The target is a UTRA domain-containing protein: DGRLALPPGAQAYRIRRLRYIDGRAVLYCEHYLNPAYFPGILDEDLTQSLTALYAARYGIHYGRVRFDMLPTLLPQQAAAMLKVTYGSPALFITRVNRDQHDRVIDCDLEYWRYDALHIDVEAL

The starting minibinder is: MRYVLELDALLDKLRAAYDKRLRVTLTSPRGKTSVLDVPVPTFTEDNVMLAIGIAVMDAADDPDFFGDEVVRARLVDLEDADADD

Backbone model:
Amino acid sequence: DGRLALPPGAQAYRIRRLRYIDGRAVLYCEHYLNPAYFPGILDEDLTQSLTALYAARYGIHYGRVRFDMLPTLLPQQAAAMLKVTYGSPALFITRVNRDQHDRVIDCDLEYWRYDALHIDVEAL
Amino acid sequence: MRYVLELDALLDKLRAAYDKRLRVTLTSPRGKTSVLDVPVPTFTEDNVMLAIGIAVMDAADDPDFFGDEVVRARLVDLEDADADD
Repeated sequence: DGRLALPPGAQAYRIRRLRYIDGRAVLYCEHYLNPAYFPGILDEDLTQSLTALYAARYGIHYGRVRFDMLPTLLPQQAAAMLKVTYGSPALFITRVNRDQHDRVIDCDLEYWRYDALHIDVEAL
Repeated sequence: MRYVLELDALLDKLRAAYDKRLRVTLTSPRGKTSVLDVPVPTFTEDNVMLAIGIAVMDAADDPDFFGDEVVRARLVDLEDADADD
């Protein structure tokens, strides 16, 4: 979509990852990368820190980031990946990341299982 | 791991700008914890949600907190990005 600042029909690298806490899959991620900034990245080891890889191999450092967070119900693919019922509750986070030159470089979609973590927030 | 470095720079800028803090504690089902004090201008619902997002990203670089598995990485057409792989 337009969040990556590319026209419809343009190509992007898509990296799908599962993240685990205590051996349980709790987070399903889709990372969409603008290929112009990441030539050859699909040949790299993508199990490492992507931020470290971006800096070391591409000279790309995150600058501005915009988050959207909302409660949602897991879509079918995310629920299947997380081994929960379709429609299970989740926290949906989208991120649009810009590099040090304020260029949009990637867009991340994250689906967090409702029960992944206990979250406590205290105003100090 | 390297997420922490970029996030630290953001946190330093926020610390210079704002005095209020939201302390976010993340606890796994087995009791592992991660704590981050996130500087904010005000105690609003939007800033609480932002603080949670920042704290989750900070914890994501801790290999003792998260394990990773790459399911699939490929070049896709954006109109086809919603299709199953």

All structures and outcomes here are computed, with each edit's effect inferred from a predicted interface rather than measured.

We begin with Val56 to Leu in the binder's second helix, where valine rests against target Trp112. This edit is likely an improvement, and we carry it forward. Leucine keeps that contact and also reaches target Ile93, so its extra carbon probably fills this hydrophobic patch more fully.

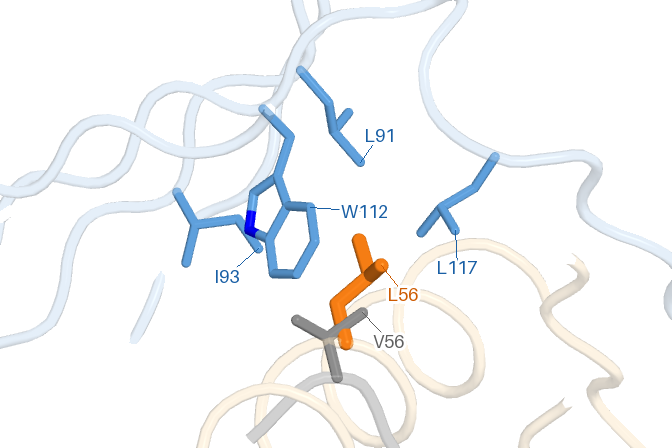
Val56 to Leu, with the old side chain gray, the new one orange, and target Leu91, Ile93, Trp112 and Leu117 blue. These views use one predicted model apiece and draw its polar contacts as dashes; the text counts only contacts that most of the models share.

Next is Thr27 to Arg in the binder's second strand, where the backbone pairs with target His118. Our calculations indicate that the edit is neutral toward complex formation, so threonine stays. Arginine preserves the pairing and adds a salt bridge to target Asp120, but binder Val24 loses contact with target Val121. Gain and loss may cancel.

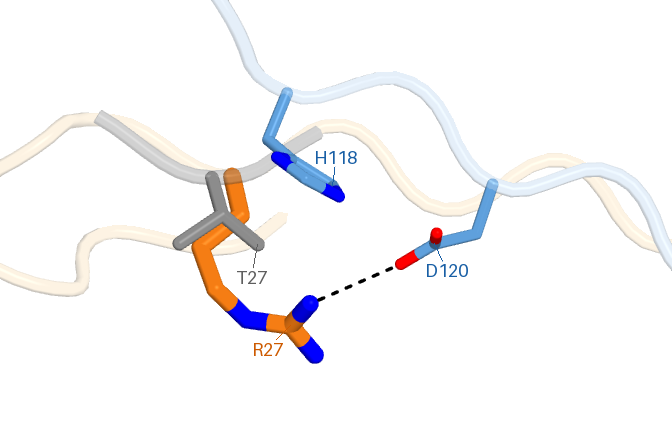
Thr27 to Arg beside target His118 and Asp120.

Glu69 to Arg reverses a charge in the binder's fourth strand, where glutamate is modelled here in salt bridges with target Arg17 and Arg19. Predicted binding is flat against the best design so far, and glutamate stays. Arginine pairs its backbone with target Leu18 and hydrogen-bonds to Tyr20, suggesting that this position can do without a negative charge.

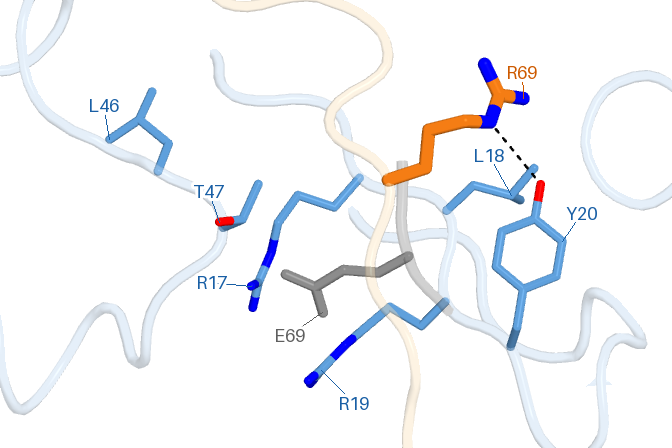
Glu69 to Arg with target Arg17, Leu18, Arg19 and Tyr20.

In the same binder strand, Val71 to Pro replaces a residue touching target Arg17 and Thr47. This is likely a setback and is dropped. Proline keeps both contacts and adds target Leu46, so lost packing is not the apparent cause. More plausibly, its constrained ring and missing backbone NH suit a strand poorly.

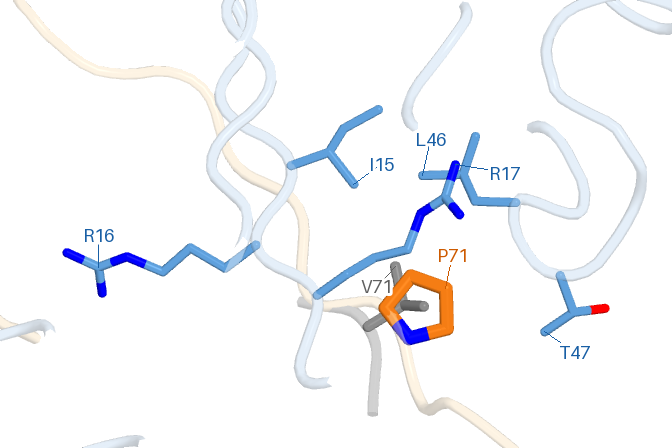
Val71 to Pro near target Arg16, Arg17, Leu46 and Thr47.

Phe43 to Leu shrinks a binder loop residue that leans on target Ala123. The calculations indicate no clear effect on complex formation, and we keep phenylalanine. Leucine meets the same alanine, so this small contact seems not to need an aromatic ring.

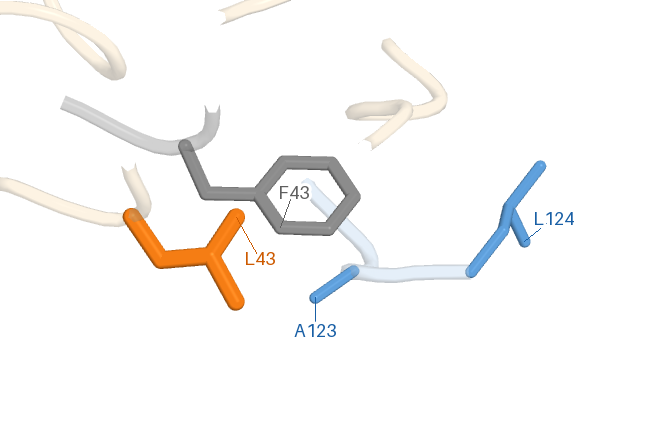
Phe43 to Leu beside target Ala123 and Leu124.

Tyr3 to Gln lies in the binder's first strand, where tyrosine only grazes target Arg95. Predicted binding is level with the best design so far, so tyrosine remains. Glutamine finds no stable partner, and binder Gly67 loses its backbone bond to target Tyr20. The tyrosine side chain probably contributes little in this pose.

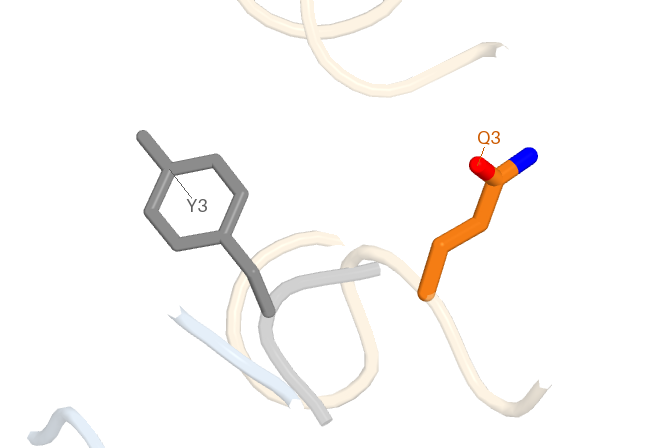
Tyr3 to Gln, with the old binder laid onto the new pose and no target residue near enough to draw.

Phe66 to Met alters a binder loop residue nestled among target Arg19, Tyr20, Ile21, Val26, Leu27 and Trp112. It is likely an improvement and is kept. Methionine gives up Tyr20 and Val26, but its backbone and that of binder Gly67 now hydrogen-bond to target Arg19. A flexible hydrophobic side chain may help the loop settle, at least in this version of the binder.

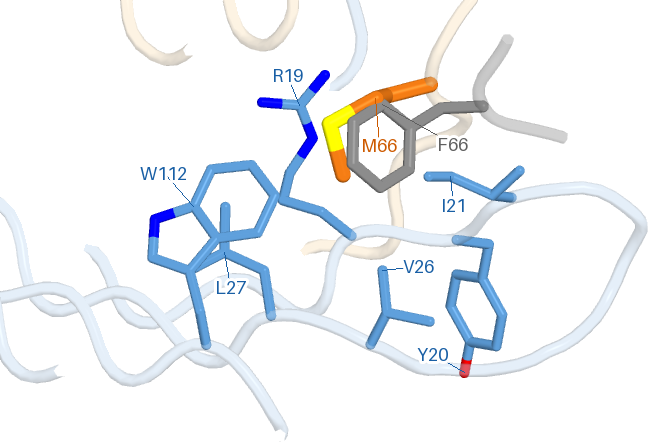
Phe66 to Met among target Arg19, Ile21, Leu27 and Trp112.

Now consider Glu69 to Asn. In the current model, this binder glutamate pairs its backbone with target Leu18 and hydrogen-bonds to Tyr20. Our calculations indicate that the edit strongly disfavors complex formation, and it is discarded. The variant cannot be placed reliably on the target, so its contacts are unknown. Since arginine is tolerated here, asparagine's shorter reach and weak preference for strands are likelier causes than the lost charge.

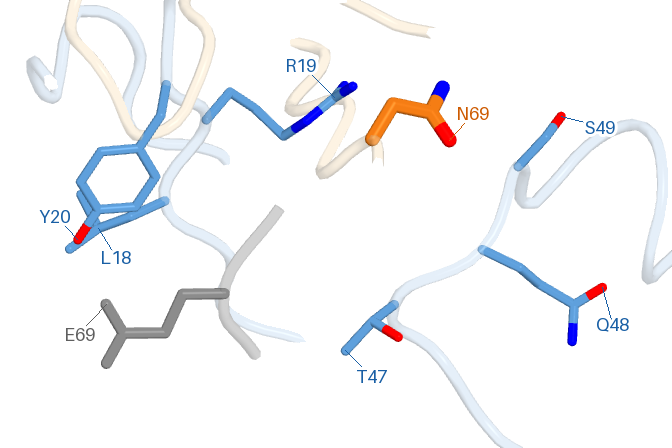
Glu69 to Asn, laid onto the earlier design's pose, near target Leu18, Arg19 and Tyr20.

The next design combines Leu22 to Val in the binder's second strand with Gly67 to Val in its fourth. Leucine contacts target Val121 and Ala123, while glycine's backbone bonds to target Arg19 and Tyr20. Predicted binding is flat, and neither edit is kept. Val22 only skims target Val121 and Glu122, and Val67 retains just the Tyr20 bond. New packing elsewhere, including binder Ile54 against target Phe67, may compensate.

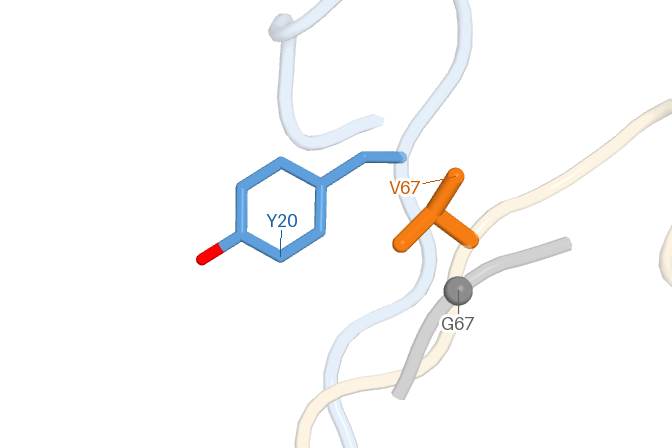
Gly67 to Val beside target Tyr20.

Val4 to Ile enlarges a residue in the binder's first strand that has no consistent target contact. This is likely a wash, so valine stays. Isoleucine also finds no partner, which may explain the result, although binder Asp84 gains a salt bridge to target Arg14.

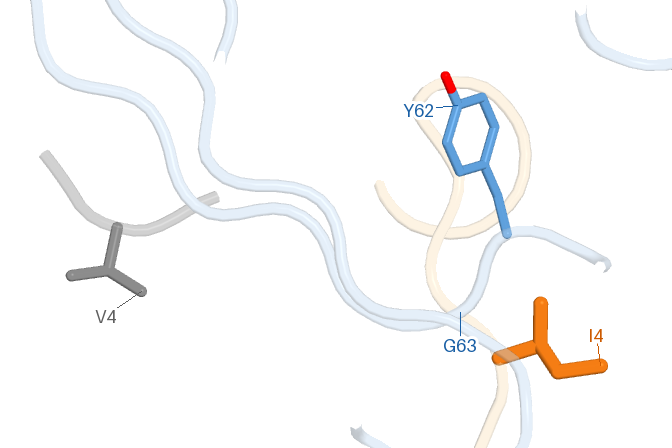
Val4 to Ile near target Tyr62 and Gly63, with the old binder laid onto the new pose.

Leu75 to Met falls in the binder's fourth strand, against target Gln11, Ala12 and Tyr13. The calculations indicate a neutral effect on complex formation, and leucine remains. Methionine holds these contacts and extends to target Pro35, perhaps too small a gain to repay ordering a more flexible side chain.

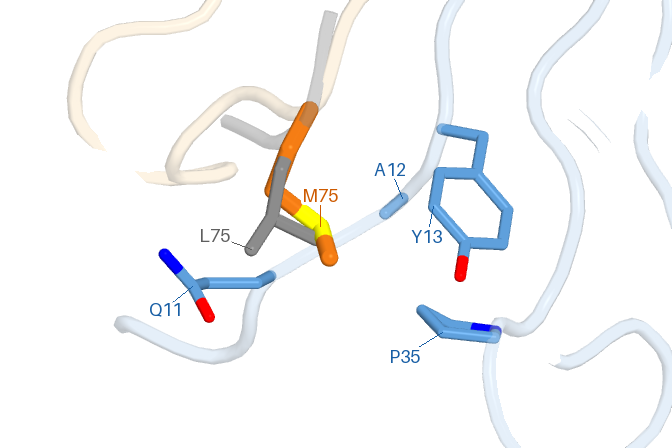
Leu75 to Met with target Gln11, Ala12, Tyr13 and Pro35.

Ile54 to Tyr and Asp68 to Val come together. Ile54, in the binder's second helix, has no settled target contact, while Asp68, in its fourth strand, forms salt bridges with target Arg17 and Arg19. Predicted binding is up on the best design so far, and both edits go forward. Tyrosine meets target Phe67, and valine lies against target Arg17, Arg19 and Thr47. Aromatic packing could help, as could a strand-favoring valine beside the arginines' aliphatic stems, but we cannot separate their contributions.

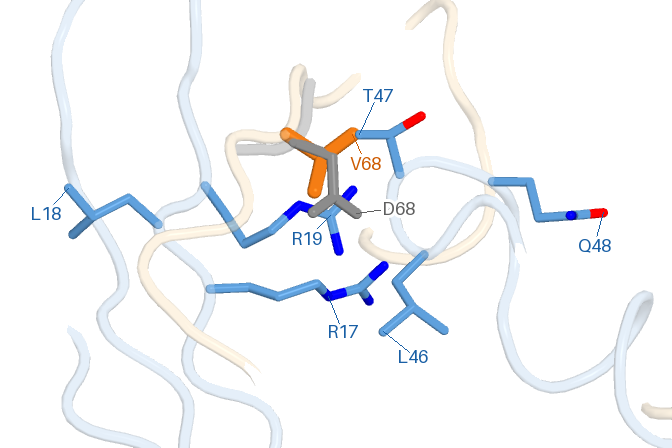
Asp68 to Val near target Arg17, Arg19 and Thr47.

Asp37 to Leu removes a charge from the binder's third strand, where aspartate brushes target Leu124. It is likely a wash and is left out. Leucine's contact is just as faint, so it probably sits too far out to bury much surface.

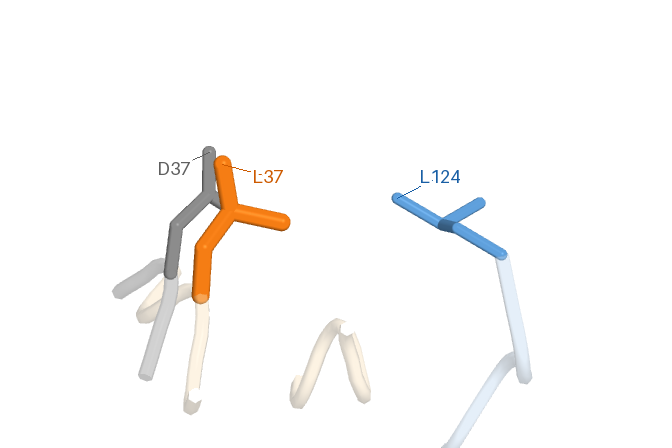
Asp37 to Leu beside target Leu124.

Met49 to Trp adds bulk where the binder's second helix meets target Met69. Our calculations indicate that it neither favors nor disfavors complex formation, so methionine stays. Tryptophan hardly engages Met69, and binder Ile52 loses its contact there. Gains elsewhere, such as binder Ala60 against target Trp112, may offset this.

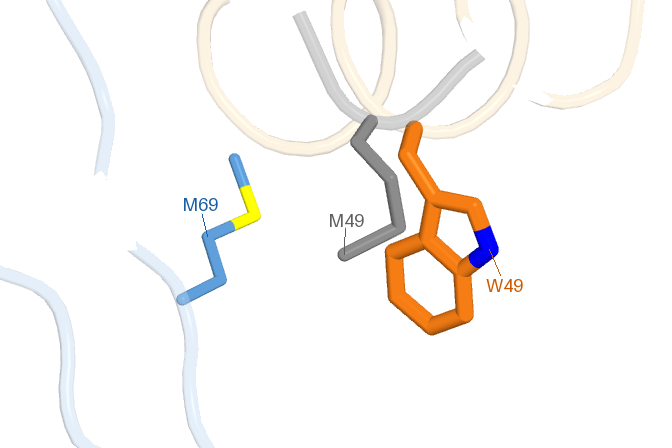
Met49 to Trp beside target Met69.

Glu79 to Pro changes a binder loop residue in glancing contact with target Gly9. Predicted binding is about unchanged, and glutamate remains. Proline touches Gly9 just as lightly, and a loop presumably accommodates its ring more easily than a strand does.

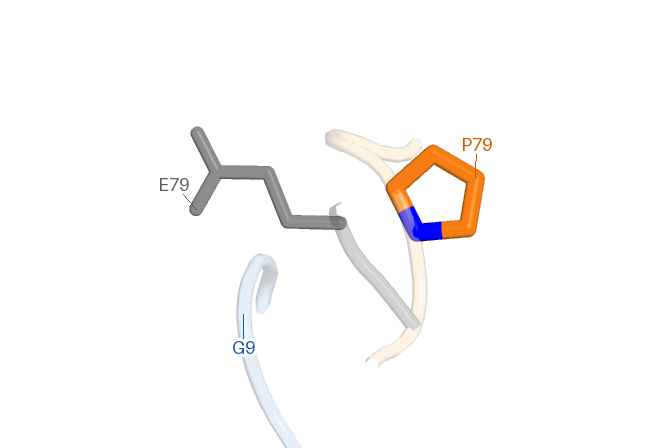
Glu79 to Pro beside target Gly9.

Leu10 to Asn puts a polar side chain in a binder loop, where leucine just reaches target Gly63. This is likely an improvement, and we keep it. Asparagine itself only brushes target Tyr62, but binder Tyr3 now pairs its backbone with target Met69. Binder Arg2 gains a salt bridge to target Asp68 and packing against Leu70, while binder Glu6 leaves target His61. The benefit therefore seems indirect, arising from a repositioned first strand.

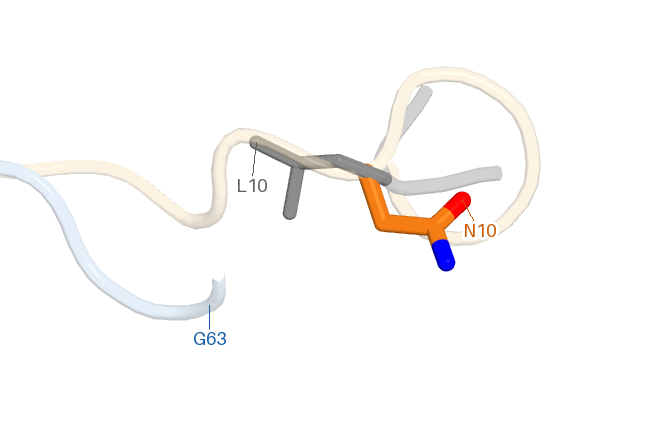
Leu10 to Asn beside target Gly63.

Met66 to Phe restores the binder's original loop residue, where methionine contacts target Arg19, Ile21, Leu27 and Trp112. The calculations indicate that this is neutral toward complex formation, so methionine stays. Phenylalanine keeps the backbone bond to Arg19 and trades target Leu27 for Val26 and Leu117. That bond evidently does not require methionine, whose earlier advantage may depend on the surrounding sequence.

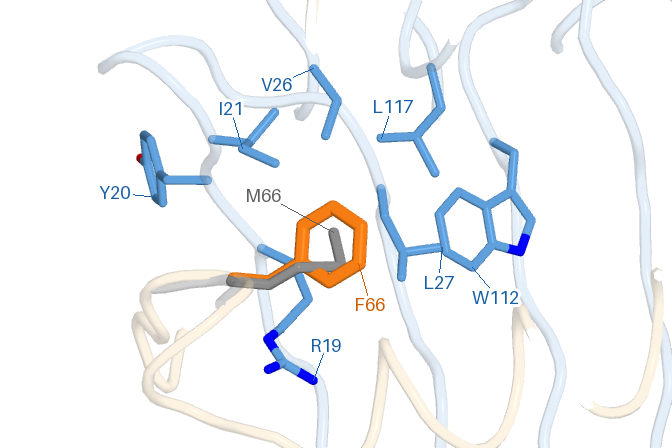
Met66 to Phe among target Arg19, Ile21, Val26, Leu27, Trp112 and Leu117.

The best design overall carries Leu10 to Asn, Ile54 to Tyr, Val56 to Leu, Phe66 to Met and Asp68 to Val. It is predicted to be far better than the start, with a confidently modelled interface.

Its sequence is: MRYVLELDANLDKLRAAYDKRLRVTLTSPRGKTSVLDVPVPTFTEDNVMLAIGYALMDAADDPDFMGVEVVRARLVDLEDADADD

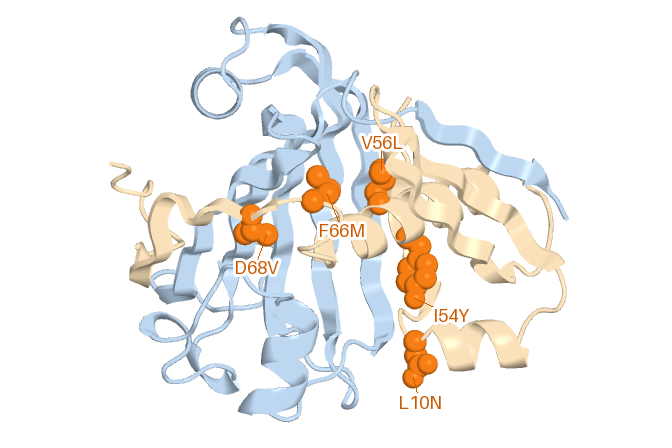
The whole final complex, with the target pale blue, the binder pale orange and side chains that differ from the start as orange spheres.

Against this target, the predictions favor extensive backbone pairing. Binder residues 3, 5, 7 and 9 pair with target Met69, Phe67, Val65 and Gly63. Binder residues 21 to 27 follow the target from Leu124 to His118, and residues 67 to 78 follow it from Tyr20 to Ala10. In that last stretch, the models favor a strand-forming valine at binder position 71 and a long polar side chain, glutamate or arginine, at 69.

The favored packing is largely hydrophobic. Binder position 56 prefers leucine to valine against target Trp112, and position 66 takes methionine or phenylalanine between target Ile21 and Trp112. Binder Leu26 and Ile52 cover target Ile119, while binder Leu7, Leu50 and Met57 cover target Phe67. Tyrosine at binder position 54 and valine at 68 are favored as a pair, and polar asparagine is preferred to leucine at 10.

The predictions argue against proline at binder position 71 and especially asparagine at 69, both poor strand formers. They offer little reward for an extra salt bridge at 27, more bulk at 49 or a hydrophobic side chain at 37.